Questions about a minibinder for a helix-turn-helix regulator

The target is a helix-turn-helix transcriptional regulator from Rhodobacterales, and the binder is a minibinder of 75 residues.

Target sequence: MTTKPFGLFCPTSKACEVLNPRWTIQILGELSTGSTRFNDIKRGLPGISPTLLAKRLKEMQQNGLVERIDDPASGVIDYIRTEKAVELDPILEGLARWAQRNVSVDVALEDRDADVLMWTLRNRIVVDALPPGRTVVRFNFSDATSPASTYWLVVRPGVPVELCAADPGFDVDLFIETGVSVMTGIYLGRMSYGREIDSGRFFMSGDKRLEKTIGRWLRLSMYAGVEGLARAV

Starting design, the first reference: MNAALEAMVRNAKTIPAVLAALKIVRKVLRAVSRNRGLSAKERSALRRFLIYLIRQLDRNLFDAREEEARRRRRR

This is the structural model for those sequences.
């Protein structure tokens, strides 16, 4: 239940009554990656308070976007998207493509939240492009506004990629040192590894095969190749 | 039954196939939830398995949509 509808009959305005509440679209984005647990959704959206997340999920349930599945025997609660919510995927993709063309580089890269960036990159590892066994990549960010500025991705075949903000105690195969804005710019296709390495804003040290193949084992945004993309120089 | 559902989910790789599999798994989930012949423990185990399949299908759908986007960039 929202507090005040728009009072307009245009179907776009009616859609906004469902989607406009702060965080609703971002929560749909997290659910679309396979997250179903409250804490995983919160981890992907660290700026939302737990109280507001609970309120939004309840509203989305009332609007038929999410089904809350309570399992008393295990004590587990899962939130899953409904068919109605899945229908929004191509519409939200269209919004993202529009933003890549129309949101300036300065606005697109103004955020310095390394937690959000690293949670995103965790989902973009191509495990099959990495050597068998464990691969550990450490990121250090010079401009992070999050509590942590150093993160480890621990990659092993057959298990989910692990993101750590505290040293996991493994030998590091590849060190990456850069800014959150630079890594985000590369991820969005607005900057390139080559230019940022040449300028000294992106550094890699360690396993040379991992350095040479970063574009194969770390996939950029699906929106990095949008036609008419505004790029940094 | 579980092996058949897992195979269907594993093989669902196109957008239409994933959407069809989601409909099936959601229907089974509702049927399990309403089945008074199951113990609470059996119902819980089946529901958690079906939710696991839905999580995998959401990931499959994301991957299928990414692949479709990649194809549209070719000339």
């Amino acid at each position: 239940m929202t507090t005040k509808p728009f009072g307009l009959f245009c179907p776009t305005s009616k859609a906004c009554e469902v989607l406009n509440p702060r965080w609703t679209i971002q929560i749909l984005g997290e659910l679309s990656t396979g997250s179903t647990r409250f804490n995983d959704i919160k981890r992907g959206l660290p700026g939302i308070s737990p109280t507001l997340l609970a309120k939004r999920l309840k509203e989305m349930q009332q609007n038929g976007l999410v089904e809350r599945i309570d399992d008393p025997a295990s004590g587990v609660i899962d939130y899953i998207r409904t068919e109605k919510a899945v229908e929004l995927d191509p519409i939200l993709e269209g919004l993202a493509r529009w933003a890549q063309r129309n949101v300036s580089v300065d606005v697109a890269l103004e955020d310095r939240d390394a937690d959000v960036l690293m949670w995103t990159l965790r989902n973009r590892i191509v495990v099959d492009a990495l050597p068998p066994g464990r691969t550990v990549v450490r990121f250090n960010f010079s401009d992070a506004t999050s509590p942590a500025s150093t993160y480890w991705l621990v990659v092993r075949p057959g298990v989910p990629v692990e993101l750590c903000a505290a040293d996991p105690g493994f030998d590091v195969d590849l060190f990456i040192e850069t800014g959150v804005s630079v890594m985000t710019g590369i991820y969005l296709g607005r900057m390139s590894y080559g230019r940022e390495i040449d300028s000294g804003r992106f550094f890699m040290s360690g396993d040379k095969r991992l350095e040479k193949t970063i574009g194969r084992w770390l996939r950029l945004s699906m929106y990095a190749g949008v036609e008419g993309l505004a790029r940094a120089v | 039954m579980n092996a058949a559902l897992e195979a269907m989910v594993r093989n669902a790789k196109t957008i239409p196939a994933v959407l069809a599999a989601l409909k099936i798994v959601r229907k089974v989930l509702r049927a399990v939830s309403r089945n008074r012949g199951l113990s609470a423990k059996e119902r819980s185990a089946l529901r958690r398995f079906l939710i696991y399949l839905i999580r995998q299908l959401d990931r499959n759908l994301f991957d299928a949509r990414e692949e479709e986007a990649r194809r549209r960039r070719r000339r």

Everything said here about structure and binding is computed: a model proposes each complex and judges its interface, and nothing has been measured in the laboratory.

Take three substitutions together: lysine 23 to histidine on the binder's helix 2, arginine 65 to leucine on its helix 3, and arginine 75 to lysine in its terminal loop. In the reference, Lys23 lies against the target's Glu83, Arg65 lies against the target's Asp89, and Arg75 has no steady partner. What happens to binding?

Prediction: the modelled interaction gets weaker, and the starting design remains the reference. Yet there are gains on paper. His23 hydrogen-bonds to target Glu83, and Lys75 forms a salt bridge with target Glu227. Leu65 still touches Asp89, but it is uncharged, so a likely cost is the loss of a positive charge beside an acidic residue. With three substitutions at once, that remains a suspicion.

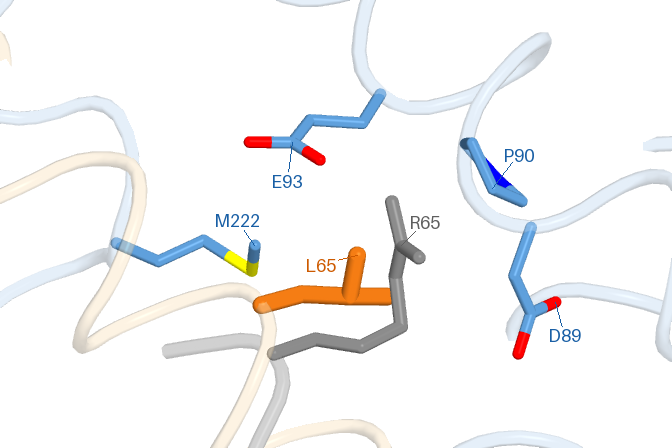
Arginine 65 to leucine, with the old side chain gray, the new one orange and the target's Asp89, Pro90, Glu93 and Met222 blue. In every panel, a dashed line is a polar contact in that particular model; the discussion ignores those that don't recur across predictions.

Now a single substitution on helix 3: arginine 55 to phenylalanine. Arg55 rests on the target's Gly34 and Thr36, in a loop, with the like-charged Arg37 close by. Does an aromatic ring do the job as well?

Prediction: it is strongly damaging, and the reference is unchanged. Phe55 touches target Thr33 and Gly34 but no longer reaches Thr36. The ring has neither the charge nor the flexible length of arginine, which may be why it suits this loop poorly. The whole modelled pose also shifts, so a contact-by-contact comparison goes only so far.

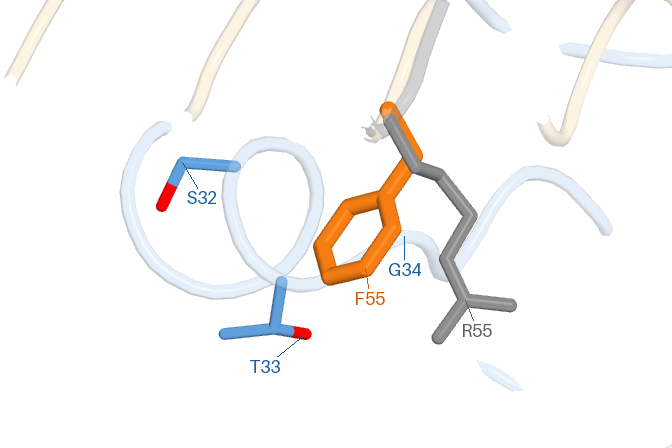
Arginine 55 to phenylalanine, with the old binder laid onto the new pose and the target's Ser32, Thr33 and Gly34 drawn.

Consider another trio: lysine 23 to arginine on helix 2, with isoleucine 51 to phenylalanine and arginine 59 to leucine on helix 3. In the reference, Lys23 touches target Glu83, Ile51 sits against target Ile69 and Asp78, and Arg59 hydrogen-bonds to the backbone of target Thr33. Can all three change together?

Prediction: the design scores far below the reference, which stays in place. The model does not settle on a trustworthy arrangement of the complex, so there are no new contacts to read. Leucine cannot supply the side-chain hydrogen bond that Arg59 made, but whether that loss, the larger ring at 51 or the change at 23 matters most cannot be told.

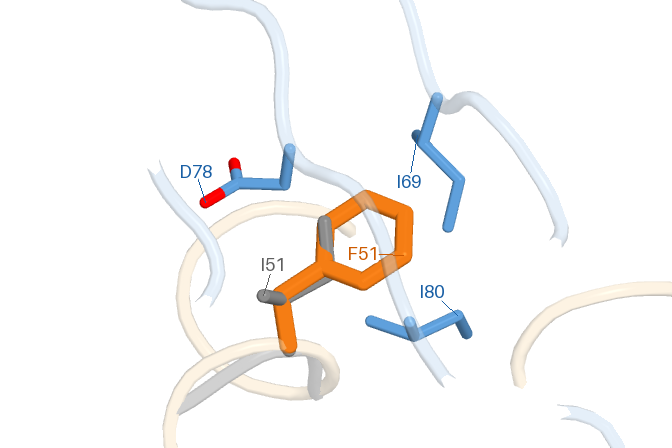
Isoleucine 51 to phenylalanine, with the variant laid onto the earlier design's pose and the target's Ile69, Asp78 and Ile80 drawn.

Serine 33, on helix 2, has no steady contact with the target. What if it becomes methionine?

Prediction: the substitution is advantageous, and serine 33 to methionine is carried into the reference. Met33 now lies against Ile69, on one of the target's strands. A long, greasy side chain meeting another greasy one is a plausible reason for the gain. The neighbourhood changes too: the binder's Leu29 also reaches Ile69, Arg30 pairs with target Glu67, and Arg47 hydrogen-bonds to the backbone of Ile69. In exchange, Ile51 leaves Ile69 and Arg59 loses its hydrogen bond to Thr33.

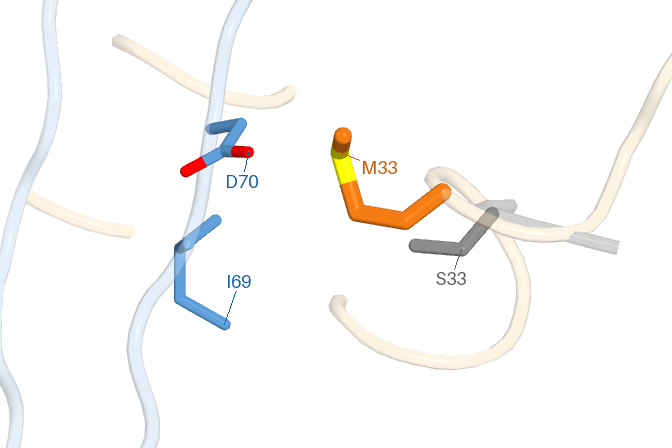
Serine 33 to methionine, with the target's Ile69 and Asp70 drawn.

With Met33 in place, try arginine 26 to aspartate on helix 2, plus arginine 55 to histidine and aspartate 63 to tryptophan on helix 3. Arg26 hydrogen-bonds to the backbone of target Arg81. Arg55 now hydrogen-bonds to target Thr36 and forms a salt bridge with target Asp78, while Asp63 pairs with target Arg219. How does the design fare?

Prediction: predicted affinity falls steeply, and the reference is kept. Again the model offers no dependable pose, so the new side chains cannot be judged by their contacts. Tryptophan is uncharged and cannot keep the pairing with Arg219, which may contribute, but the three substitutions cannot be separated.

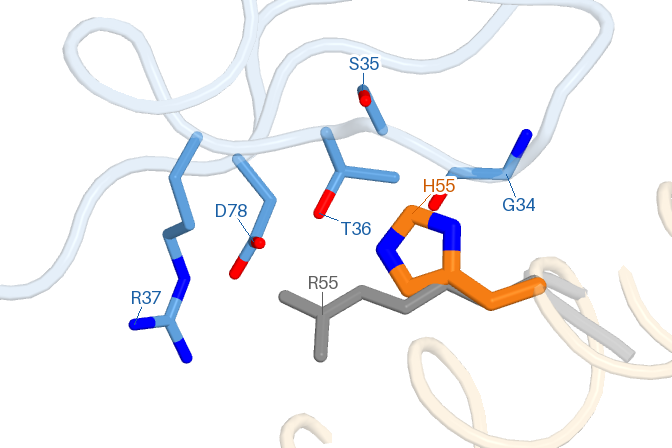
Arginine 55 to histidine, with the variant laid onto the earlier design's pose and the target's Gly34, Ser35, Thr36, Arg37 and Asp78 drawn.

What about a position that does not meet the target at all? Isoleucine 15 to valine, on helix 2, is a small trim of a greasy side chain.

Prediction: tolerated, with essentially no change, so the reference keeps Ile15. Neither side chain has a steady contact with the target. The two are also close in size and character, which probably leaves little for the interface to notice.

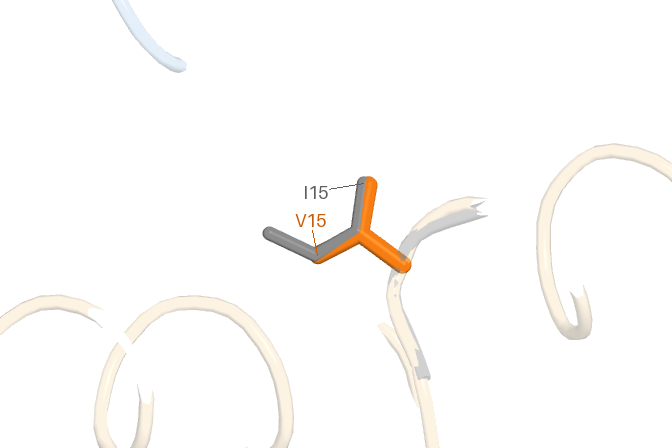
Isoleucine 15 to valine, where no target residue is close enough to be drawn.

Return to arginine 65 on helix 3, this time alone: arginine 65 to valine. In the present reference, Arg65 rests against target Asp89, Pro90 and Glu93 and forms a salt bridge with Glu93. Is a short, greasy side chain enough?

Prediction: the design scores below the reference, which therefore keeps Arg65. Val65 touches target Glu93 and Met222 but gives up Asp89, Pro90 and the salt bridge. Losing a positive charge next to two acidic residues is the likely reason. Elsewhere, the binder's Arg73 ends up near the like-charged target Arg97.

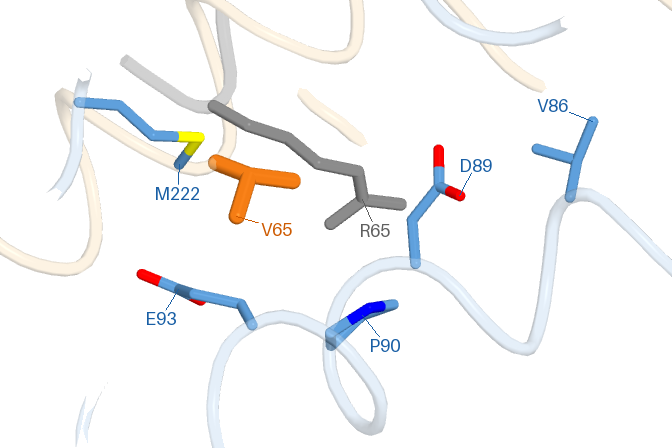
Arginine 65 to valine, with the target's Val86, Asp89, Pro90, Glu93 and Met222 drawn.

Next come arginine 30 to tyrosine on helix 2, and phenylalanine 62 to glutamate and alanine 69 to valine on helix 3. Arg30 pairs with target Glu67, Phe62 lies against target Met222, and Ala69 only grazes Met222. What is the net effect?

Prediction: the trio is tolerated, with modelled binding about level, and none of it is carried forward. Tyr30 still touches Glu67 but without a salt bridge. Glu62 makes only marginal contact with target Thr33 and Arg124, and Val69 only slight contact with Glu93, Arg97 and Met222. Gains and losses may cancel, but the contacts do not show how.

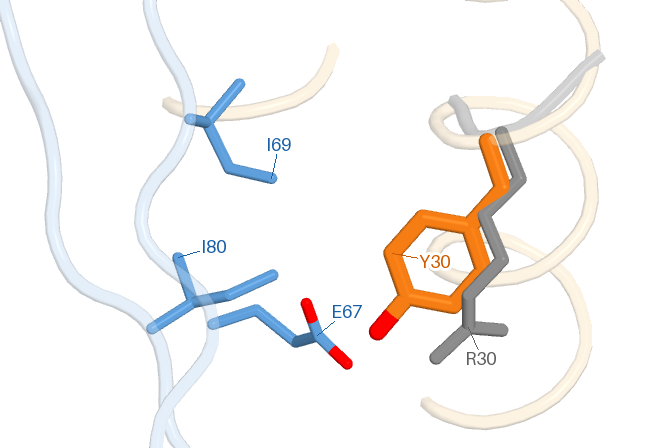
Arginine 30 to tyrosine, with the target's Glu67, Ile69 and Ile80 drawn.

Two of those positions return in a different trio: arginine 26 to lysine on helix 2, with phenylalanine 62 to methionine and alanine 69 to tryptophan on helix 3. Where does this leave the interface?

Prediction: the modelled interaction gets stronger, and all three substitutions join Met33 in the reference. Lys26 keeps the hydrogen bond to the backbone of target Arg81 and adds contact with Ile80. Met62 moves from Met222 to Thr33. Trp69 lies against target Arg97 and Val226, where alanine offered very little. The larger surface of tryptophan may well help, though the gain belongs to the trio, not to any one member.

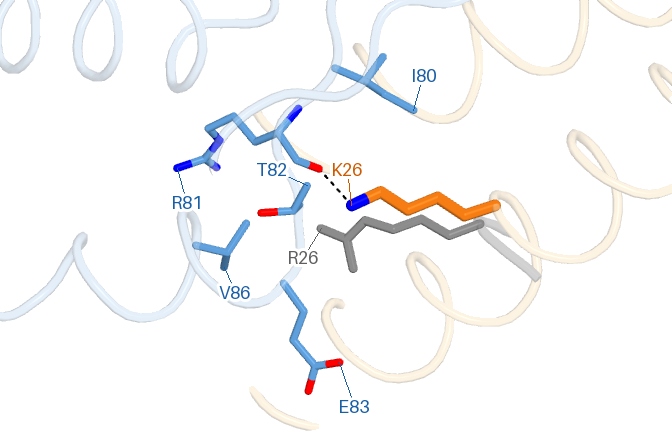
Arginine 26 to lysine, with the target's Ile80, Arg81, Thr82, Glu83 and Val86 drawn.

In this new reference, Arg65 pairs with target Asp89 and also touches Glu93, Ile54 sits against target Ile80, and Arg70 lies near the like-charged Arg219. All three are on helix 3. Suppose isoleucine 54 becomes valine, arginine 65 becomes leucine and arginine 70 becomes isoleucine. Does removing the awkward charge at 70 pay off?

Prediction: predicted affinity falls, and the reference holds. Val54 keeps its contact with Ile80, and Ile70 has no steady contact. Leu65 touches Asp89 and Pro90 but cannot form the salt bridge. That loss is a reasonable suspect, since removing this arginine also accompanied weaker predictions before, but the trio does not prove it.

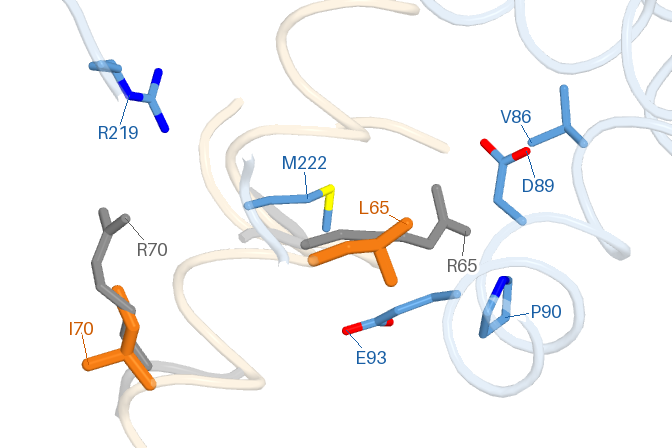
Arginine 65 to leucine and arginine 70 to isoleucine, with the target's Val86, Asp89, Pro90, Glu93, Arg219 and Met222 drawn.

Isoleucine 51, on helix 3, sits against target Asp78. How much does its exact shape matter if it becomes valine?

Prediction: the substitution is tolerated, leaving modelled binding about the same, and Ile51 stays in the reference. Val51 keeps the contact with Asp78, although the binder's Leu29 loses its touch on Ile69. Valine is slightly smaller but just as greasy, which may be why so little changes.

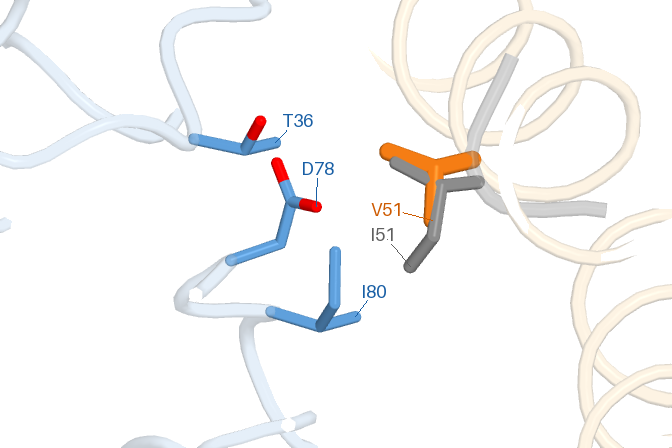
Isoleucine 51 to valine, with the target's Thr36, Asp78 and Ile80 drawn.

Same position, different chemistry: isoleucine 51 to asparagine. Asparagine can hydrogen-bond, and an aspartate is waiting. Is that a good trade?

Prediction: it is severely damaging, and the reference does not move. Asn51 does form a hydrogen bond to target Asp78. Nearby, however, Ser44 loses its hydrogen bond to target Asp71, and Arg47 loses its contacts with Ile69. Set beside valine, the result suggests that a greasy side chain is needed here and that one polar contact does not replace it.

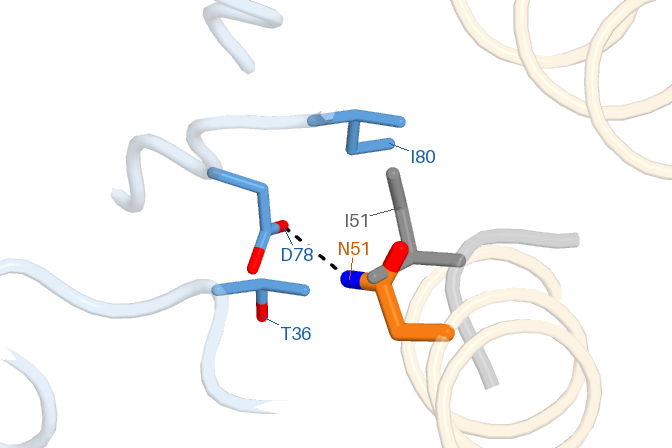
Isoleucine 51 to asparagine, with the target's Thr36, Asp78 and Ile80 drawn.

Leucine 61, on helix 3, makes only slight contact with target Arg81, Val86 and Asp89. With an acidic residue in reach, would leucine 61 to arginine help?

Prediction: the design scores below the reference, so Leu61 remains. Arg61 gains a salt bridge with target Asp89, but Arg65 gives up its own pairing there and turns to Glu93. The new charge seems to displace an existing partner rather than add a fresh one, which may explain why the extra salt bridge brings no benefit.

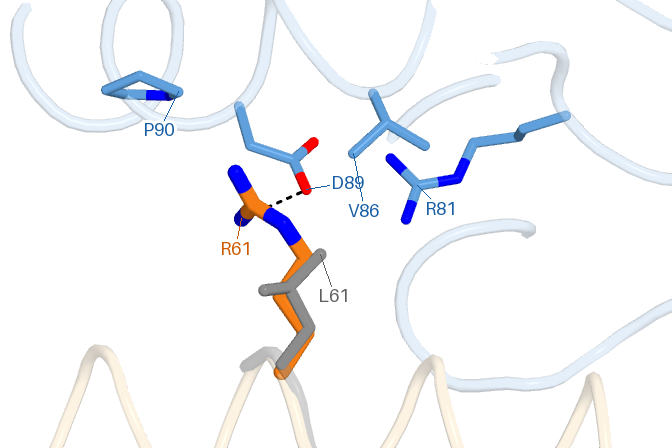
Leucine 61 to arginine, with the target's Arg81, Val86, Asp89 and Pro90 drawn.

Glutamate 66, on helix 3, forms salt bridges with target Arg124 and Arg219 and also lies against Met222. How much is lost if glutamate 66 becomes leucine?

Prediction: almost nothing; modelled binding is about level, and Glu66 is retained. Leu66 gives up both salt bridges but keeps the contact with Met222. A greasy side chain beside methionine may offset the lost charge pairing.

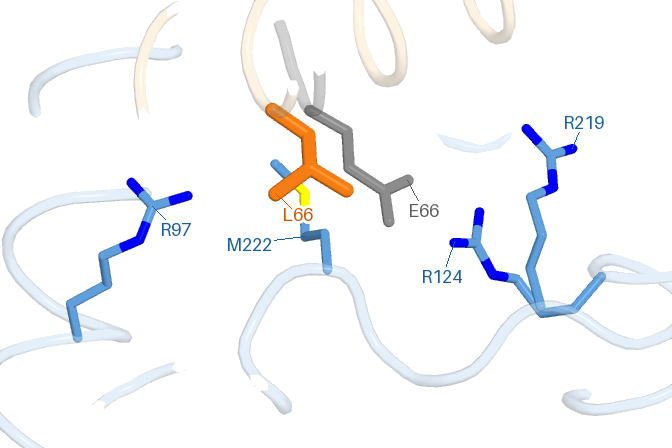
Glutamate 66 to leucine, with the target's Arg97, Arg124, Arg219 and Met222 drawn.

Three substitutions on helix 3 follow: arginine 47 to tryptophan, aspartate 58 to tyrosine and tryptophan 69 to isoleucine. Arg47 forms a salt bridge with target Asp78 and hydrogen-bonds to the backbone of Ile69, Asp58 pairs with target Arg81, and Trp69 covers Arg97 and Val226. Can bulk replace charge?

Prediction: the modelled interaction gets much weaker, and the reference stands. Trp47 still touches target Ile69 and Asp71, and Tyr58 hydrogen-bonds to the backbone of Arg81, but both salt bridges vanish. Ile69 of the binder shifts to target Glu93, Met222 and Tyr223. Lost charge pairing is a plausible cause, though the blame cannot be divided.

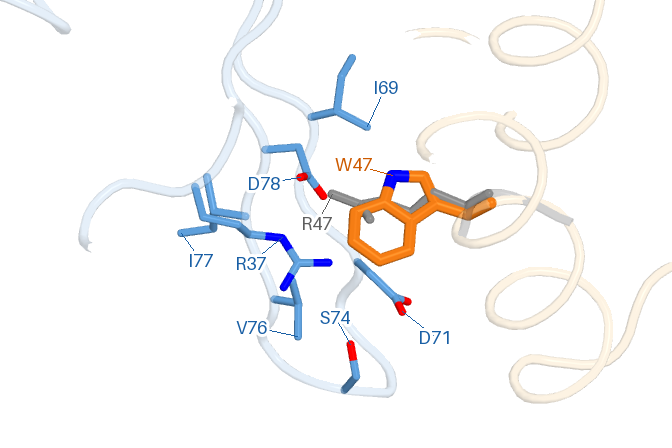
Arginine 47 to tryptophan, with the target's Arg37, Ile69, Asp71, Ser74, Val76, Ile77 and Asp78 drawn.

Here is another set on helix 3: isoleucine 51 to asparagine, aspartate 58 to glutamate and aspartate 63 to glutamine. Glu58 keeps a negative charge, while Gln63 loses one. Can the two companions make asparagine 51 acceptable?

Prediction: no; the set is badly damaging, and the reference is retained. Glu58 keeps the salt bridge with target Arg81 and also touches Ser32 and Gly34. Gln63 barely reaches Arg219, which Asp63 had paired with. Since asparagine 51 is just as harmful alone, it probably accounts for much of the fall; the effects of the other two stay unknown.

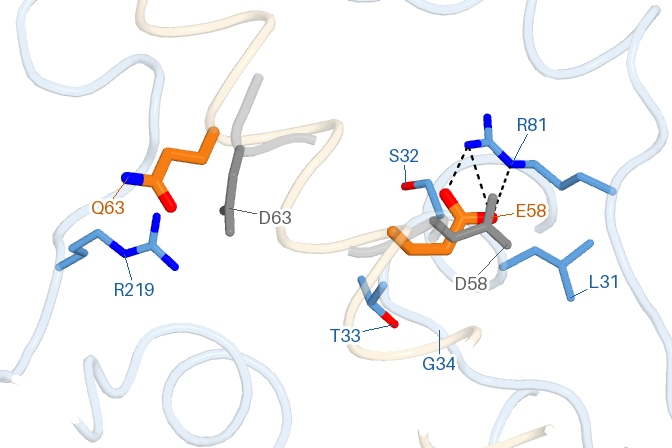
Aspartate 58 to glutamate and aspartate 63 to glutamine, with the target's Leu31, Ser32, Thr33, Gly34, Arg81 and Arg219 drawn.

Back to position 66 with a smaller, polar side chain: glutamate 66 to serine. If leucine could lean on Met222, can serine manage?

Prediction: it is tolerated as well, with no real change, and Glu66 stays. Ser66 loses both salt bridges yet still touches Met222. Because leucine and serine come out alike, the pairing with Arg124 and Arg219 appears to add little to the predicted strength.

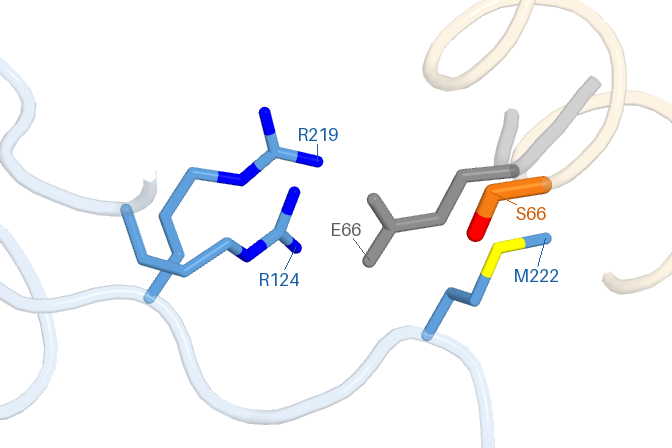
Glutamate 66 to serine, with the target's Arg124, Arg219 and Met222 drawn.

The best design overall is the starting design with serine 33 to methionine, arginine 26 to lysine, phenylalanine 62 to methionine and alanine 69 to tryptophan. It is predicted to bind far better than the start, through a confidently modelled interface.

Best design: MNAALEAMVRNAKTIPAVLAALKIVKKVLRAVMRNRGLSAKERSALRRFLIYLIRQLDRNLMDAREEEWRRRRRR

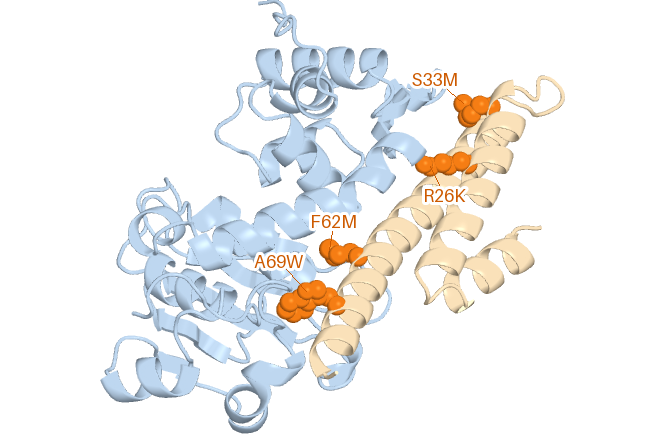
The whole complex, with the target pale blue, the binder pale orange and the side chains that differ from the start shown as orange spheres.

What, then, does this target want from a binder? The predictions favor a greasy, medium-sized side chain at position 51, beside target Asp78: isoleucine and valine serve equally, while asparagine is harmful. They favor methionine at 33, against Ile69. Position 55 calls for arginine, near Thr36 and Asp78; phenylalanine alone is strongly damaging there, and histidine appears only in a failed trio. Position 65 also favors arginine, facing Asp89 and Glu93. Valine alone weakens the prediction, and leucine appears only in weaker trios. Leucine at 61 is better left alone than swapped for a competing arginine.

Other lessons are less certain. Lysine 26, methionine 62 and tryptophan 69 help as a group, with no way to rank them. Arg47, Asp58 and Asp63 pair with oppositely charged target residues and seem worth keeping, but they were changed only in company. Position 66 is forgiving, and so is position 15, at least for valine. What to avoid is trading a greasy contact for a lone polar one at 51, removing positive charge beside the target's acidic residues, and assuming that every added salt bridge strengthens the predicted interface.